The starting design is a 65-residue minibinder that lays a helix and a short strand against its target, a DUF2493 domain-containing protein from the Terrabacteria group.

Target sequence: MRIAVIGSRNLTVSDLGKYLPDTVTEIVSGGAKGIDLCAKEYALAHNITLKEFLPDYKKYGRSAPLHRNLEIIQYADMVIAFWDGTSHGTKYVIQECKKMQKPLRLFLWKAPDFSNE

Starting binder sequence: QNMTKKEYARELAQITADHFLAGLPFRLELPPELAYDPVFLAEFKKTMKKLFGDRYDQWVKDANQ

Predicted starting complex, target first:
Amino acid sequence: MRIAVIGSRNLTVSDLGKYLPDTVTEIVSGGAKGIDLCAKEYALAHNITLKEFLPDYKKYGRSAPLHRNLEIIQYADMVIAFWDGTSHGTKYVIQECKKMQKPLRLFLWKAPDFSNE
Amino acid sequence: QNMTKKEYARELAQITADHFLAGLPFRLELPPELAYDPVFLAEFKKTMKKLFGDRYDQWVKDANQ
Repeated sequence: MRIAVIGSRNLTVSDLGKYLPDTVTEIVSGGAKGIDLCAKEYALAHNITLKEFLPDYKKYGRSAPLHRNLEIIQYADMVIAFWDGTSHGTKYVIQECKKMQKPLRLFLWKAPDFSNE
Repeated sequence: QNMTKKEYARELAQITADHFLAGLPFRLELPPELAYDPVFLAEFKKTMKKLFGDRYDQWVKDANQ
């Protein structure tokens, strides 16, 4: 399976393999820091095929990260997302997975700071 | 982001219900701070019951598989 690993740029995961299905044949990521870097490092260390979709700012300007994320979601068989609970980039991935009918496993990696009730 | 814990539970319940009712494979994994938080879990369950209505019991069965 082609597994997209997406997440908030301020997160890292120390044991990514724990969350990957055994059927993984290719890891797909956005080439950014944080979770994307964890995915790259894991793929290289375990000799798993890595496919990176980089934002094309020359073509898309400010919408380049959005277009890159759409390409990732379309390409993958399943999405695994690590979310800090607040980042808009990961929130849009959740919404696009629903629109594209893409299987999604969402890890809320930390609790946000809550206001008083 | 300054949500209350209950507001956050409602948002996550809405996301979960939207994916499930669309017939999509979806799994939400909670951090320990929320997975064992009785205020969060009560509001999450209450909201899920509201969103699913009569279909809530079926969702519980499917989520346990």

The binder's strand pairs with the target's L104 to L108 strand through backbone hydrogen bonds. Its first helix rests against target I94 and K98, while its N-terminal end holds the target's tail, P112 to E117. Every structure and effect on binding described here comes from computation, with nothing measured in a lab. Substitutions are always in the binder, and each trial is compared with the running best, initially the starting design.

## Trial 1: P31S

What happens when serine replaces the proline just past the binder's strand? P31S is computed to be strongly unfavorable and is dropped. The proline rests against target L108 and K110, whereas the serine variant cannot be placed reliably on the target. A small polar side chain probably gives up both nonpolar contact and loop stiffness.

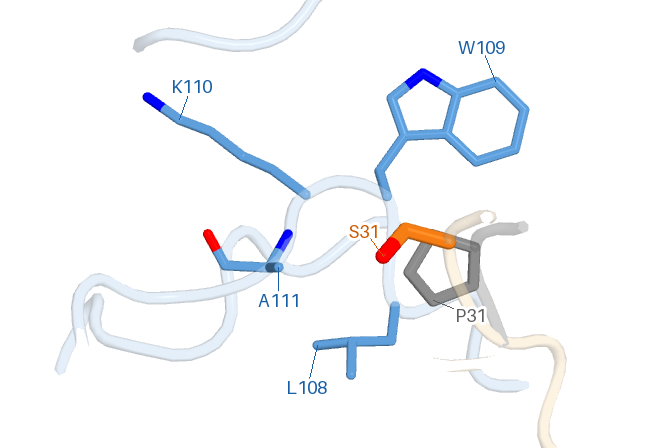
P31S beside target L108, K110 and A111, with the old side chain in gray, the new one in orange and target residues in blue. Here and below, any dashes link polar atoms that lie close in one sampled model; the text goes by what most predictions agree on, which may be fewer bonds.

## Trial 2: R27V

Does valine suit the binder's strand better than arginine? R27V is computed to be neutral, so R27 stays. Valine keeps the backbone hydrogen bonds to target L104 and L106 and removes a positive charge beside target R105. That relief may be offset elsewhere, since binder E29 loses its salt bridge to R105 and binder H19 its hydrogen bond to target I94.

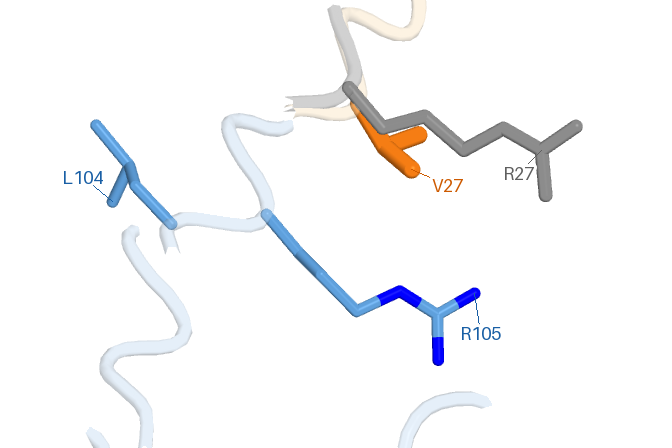
R27V next to target L104 and R105.

## Trial 3: F26Y

What does adding a hydroxyl to the neighboring ring do? The computed effect of F26Y is negligible, and it is not kept. Phenylalanine touches target L104 and L106, while tyrosine touches only L104. These leucine side chains offer a hydroxyl no partner.

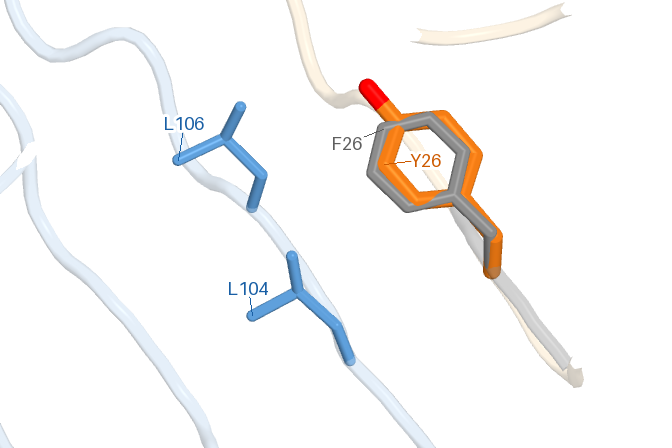
F26Y with target L104 and L106.

## Trial 4: Y8H

Can histidine stand in for tyrosine in the binder's first helix? Y8H is computed to be unfavorable, leaving the running best unchanged. Tyrosine sits among target L108, P112 and F114 and hydrogen bonds to the backbone of G85. The variant has no dependable pose, but a smaller, more polar ring plausibly suits this hydrophobic cluster less well.

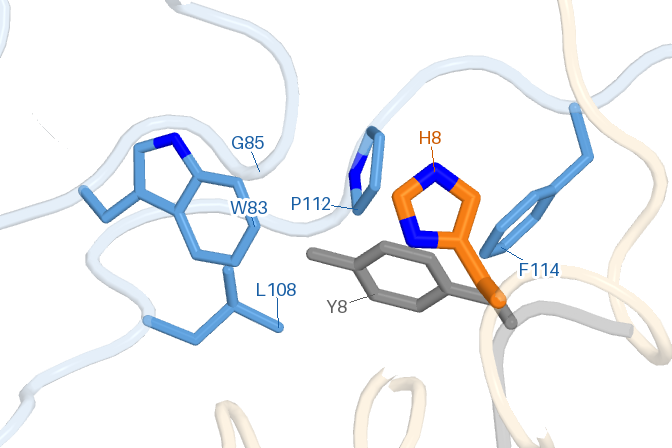
Y8H among target W83, G85, L108, P112 and F114.

## Trial 5: E29Y

How does the binder's strand fare with tyrosine in place of glutamate? E29Y is computed to be favorable and becomes the running best. The salt bridge to target R105 goes, but the ring lies against both R105 and F107, and the backbone bonds to L106 and L108 remain. Binder R27 also no longer holds its charge close to R105. A broad aromatic surface may be worth more here than an exposed charge pair.

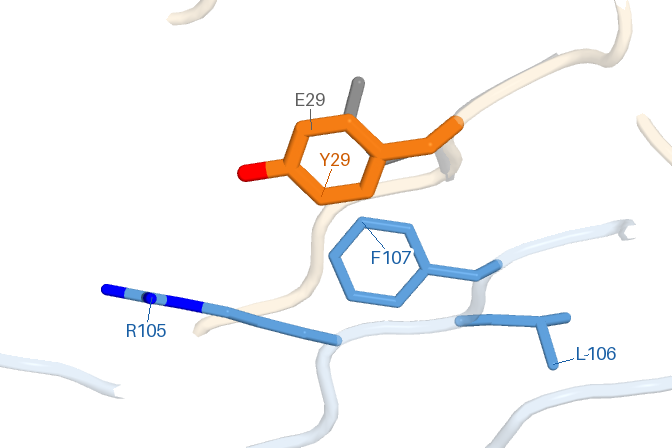
E29Y alongside target R105, L106 and F107.

## Trial 6: Y8F

What if binder position 8 takes phenylalanine? Y8F is computed to be favorable, and it joins Y29 in the running best. The ring gives up the hydrogen bond to target G85, still touches G85, L108, P112 and F114, and now reaches W83. Together with the histidine result, this suggests that the site values a nonpolar ring above hydrogen bonding.

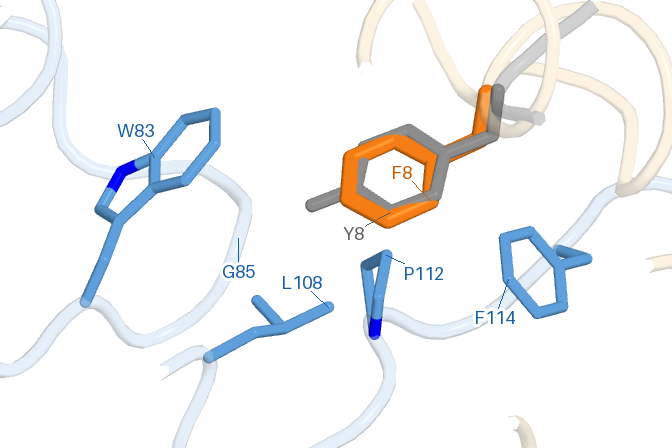
Y8F surrounded by target W83, G85, L108, P112 and F114.

## Trial 7: P25Q and L28G

What comes of putting glutamine just before the binder's strand and glycine within it? P25Q with L28G is computed to be highly unfavorable, and neither is kept. Binder P25 had touched target P103 and bonded to the backbone of L104, while binder L28 lay against target L106. With both replaced, the binder's placement becomes uncertain. Extra flexibility and lost hydrophobic contact could undermine the strand pairing, though the two effects cannot be separated.

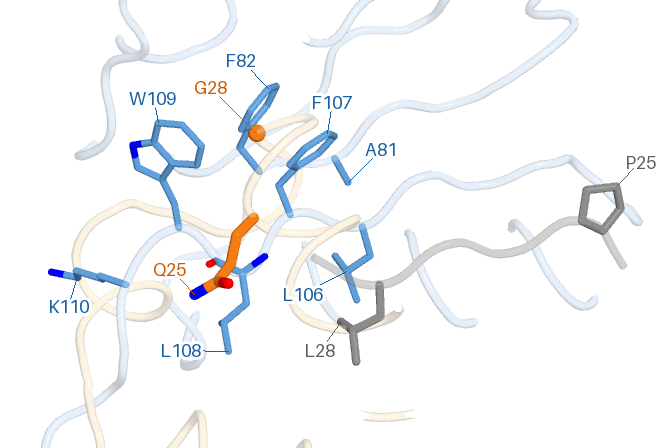
P25Q and L28G, with the variant laid onto the earlier design's pose and target A81, F82 and L106 to K110 drawn.

## Trial 8: L24V

Does a shorter side chain matter in the loop leading into the binder's strand? L24V is computed to be strongly favorable and is carried forward. Valine touches target K98 and Q101, just as leucine did, so the differences lie elsewhere. Binder A22 now meets K98 and hydrogen bonds through its backbone to Q101, and binder I15 reaches target W83, although binder D18 stops packing against K98. The compact side chain may let the helix and loop settle closer to the target.

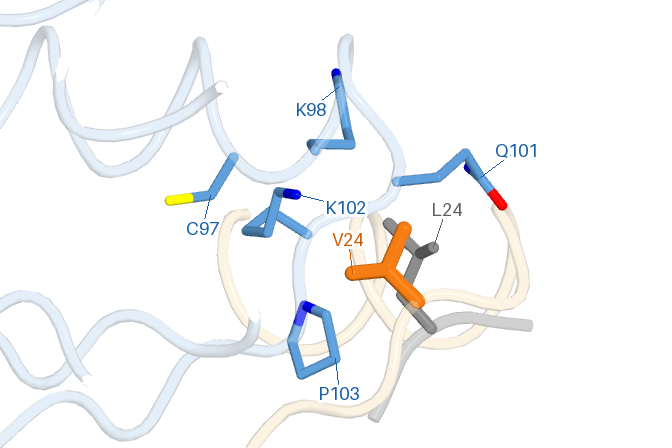
L24V near target K98, Q101 and P103.

## Trial 9: I15Y

How does the middle of the binder's first helix respond to tyrosine? I15Y is computed to make little difference, and isoleucine stays. The larger side chain keeps the contact with target W83 and adds I94. The contacts alone do not explain why that brings no benefit.

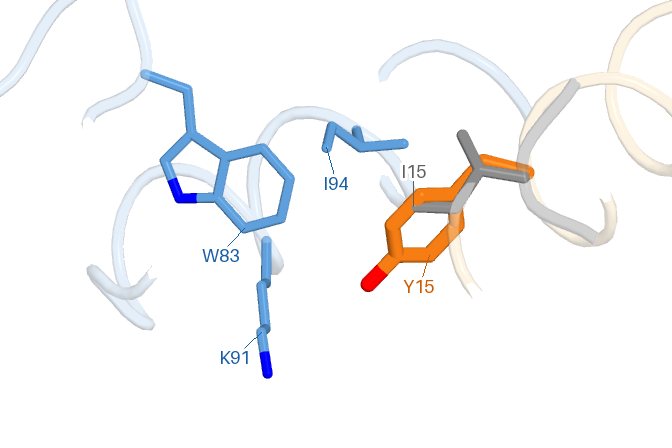
I15Y with target W83, K91 and I94.

## Trial 10: L34I

What about exchanging leucine for its isomer in the binder's second helix? L34I comes out neutral in the computation and is set aside. Isoleucine adds target L108 to the existing contacts with A111 and F114, and binder L12, I15 and L30 gain contacts too. Meanwhile binder P31 loses target K110 and binder E33 stops packing against A111, so the changes may cancel.

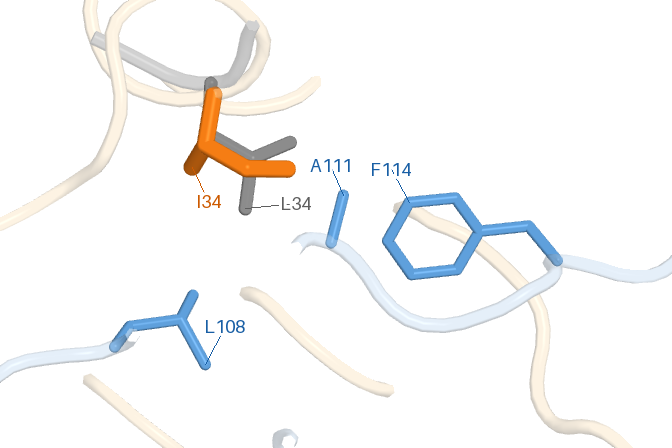
L34I beside target L108, A111 and F114.

## Trial 11: V24Y and Y29I

What if the binder's loop takes a tyrosine while its strand trades one for isoleucine? Together, V24Y and Y29I are computed to be unfavorable, so V24 and Y29 remain. Y24 touches target Q101 but not K98, and binder D18 replaces A22 in packing against K98, partly reversing the rearrangement seen with valine. I29 keeps the same target partners as tyrosine. Bulk at position 24 is a plausible cause, but losing the ring at 29 could also contribute.

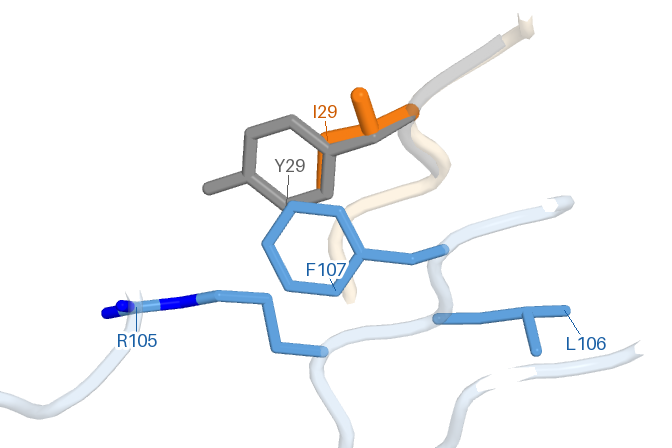
Y29I against target R105, L106 and F107.

## Trial 12: G23N

Does it matter if the binder's loop glycine becomes asparagine? G23N is computed to be neutral and is not adopted. Either residue only grazes target Q101, so the added amide appears to have little to engage.

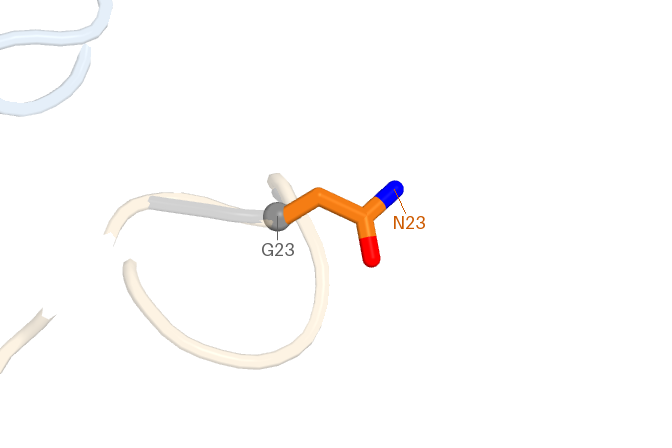
G23N, with no target residue near enough to be drawn.

## Trial 13: H19F

How does phenylalanine compare with histidine late in the binder's first helix? Predicted binding is about the same with H19F, and H19 stays. Phenylalanine keeps target I94 and K98 and adds C97 and L104, but cannot hydrogen bond to the I94 backbone. Among other shifts, binder A22 and V24 lose contact with K98. Wider packing seems only to balance these losses.

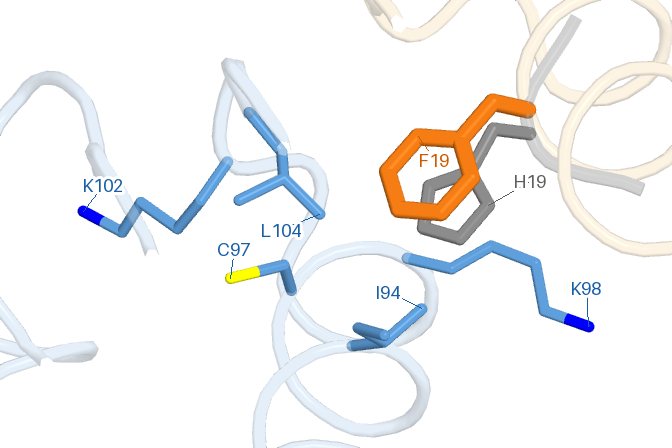
H19F among target I94, C97, K98 and L104.

## Trial 14: E11L and F52L

What do leucines in the binder's first and third helices do? The pairing of E11L and F52L is computed to be favorable, and both enter the running best. E11 formed a salt bridge with target K91, whereas L11 only brushes K91 and W83. Position 52 has no lasting contact with the target either way.

Elsewhere, binder I15 gains target I94 and binder D18 forms a salt bridge with target K98, while binder F8 loses W83. The first helix may sit a little differently, but neither substitution can be credited alone.

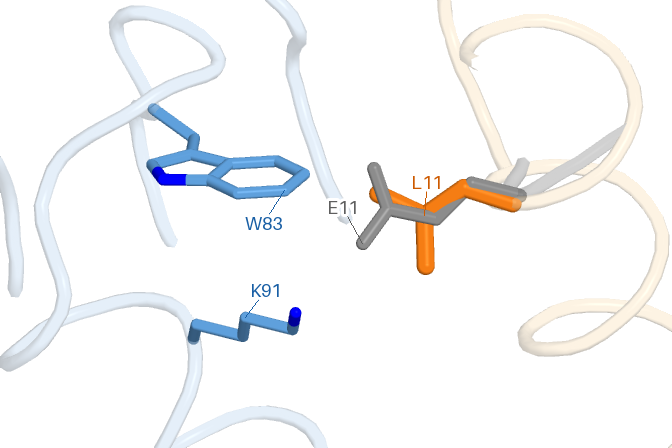
E11L near target W83 and K91.

## Trial 15: T4F

Is phenylalanine a match for the binder's N-terminal loop? T4F is computed to be unfavorable, so threonine is retained. Both residues touch target E117, but the variant loses backbone hydrogen bonds from binder positions 2, 3 and 4 to target S115. The bulky ring probably disturbs the loop shape that lines up those bonds.

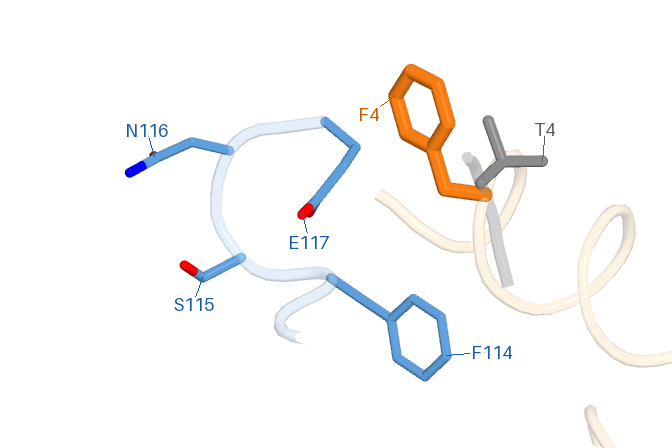
T4F beside target F114 to E117.

## Trial 16: P31V

Can valine take the place of binder P31? P31V is computed to be neutral, and the running best keeps its proline. Valine touches target K110 and A111 and trades packing against L108 for a backbone hydrogen bond to it. Binder L12 and L30 gain contacts, while binder M3 and E33 lose hydrogen bonding. Since serine fared so poorly, this position seems to need a nonpolar or conformationally restricted residue, which need not be proline.

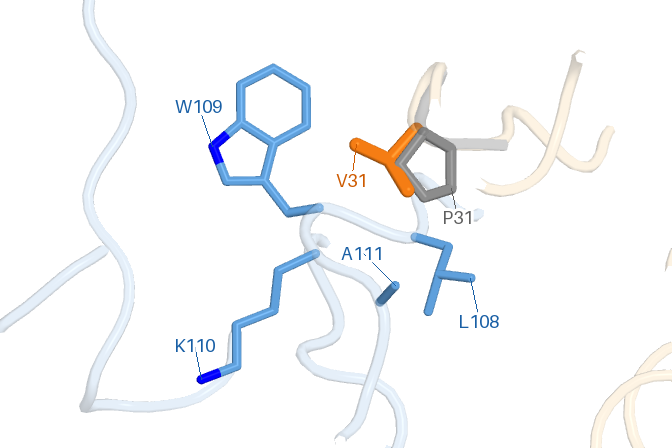
P31V with target L108, K110 and A111.

## What this target wants

The best design in the series is the one from trial 14, which carries Y8F, E11L, L24V, E29Y and F52L. Its interface is modelled with confidence, and its predicted binding is far better than that of the starting design.

Final binder sequence: QNMTKKEFARLLAQITADHFLAGVPFRLYLPPELAYDPVFLAEFKKTMKKLLGDRYDQWVKDANQ

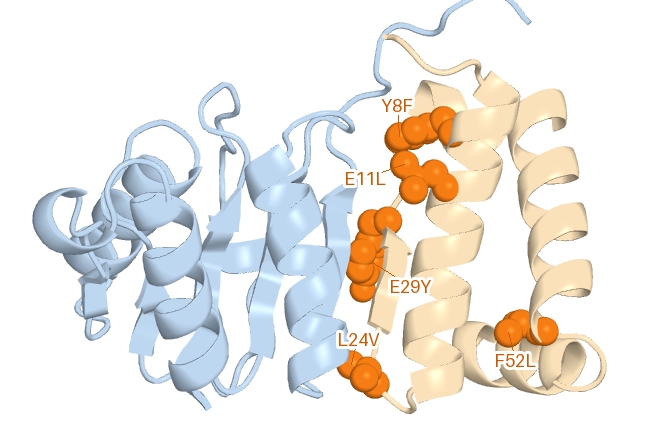
The whole final complex, with the target in pale blue, the binder in pale orange and side chains that differ from the start as orange spheres.

The predictions favor a binder whose residues 25 to 29 pair with the backbone of target L104 to L108, with hydrophobic side chains at 26 and 28 and tyrosine at 29 against target R105 and F107. On either side, they favor a compact valine at 24, beside target K98 and Q101, and proline or valine at 31.

In the first helix, they favor a nonpolar ring at 8 for target L108, P112 and F114. Binder I15, D18, H19 and A22 cover target I94 and K98, and larger rings at 15 or 19 bring no predicted gain. The leucines at 11 and 52 are supported only as a pair. At the N-terminus, T4 preserves the backbone bonds to target S115.

The predictions argue against serine at 31, histidine at 8 and phenylalanine at 4, as well as P25Q with L28G and V24Y with Y29I. Overall, they favor intact backbone hydrogen bonding supported by well-fitting hydrophobic side chains, and simply touching more of the target is not enough.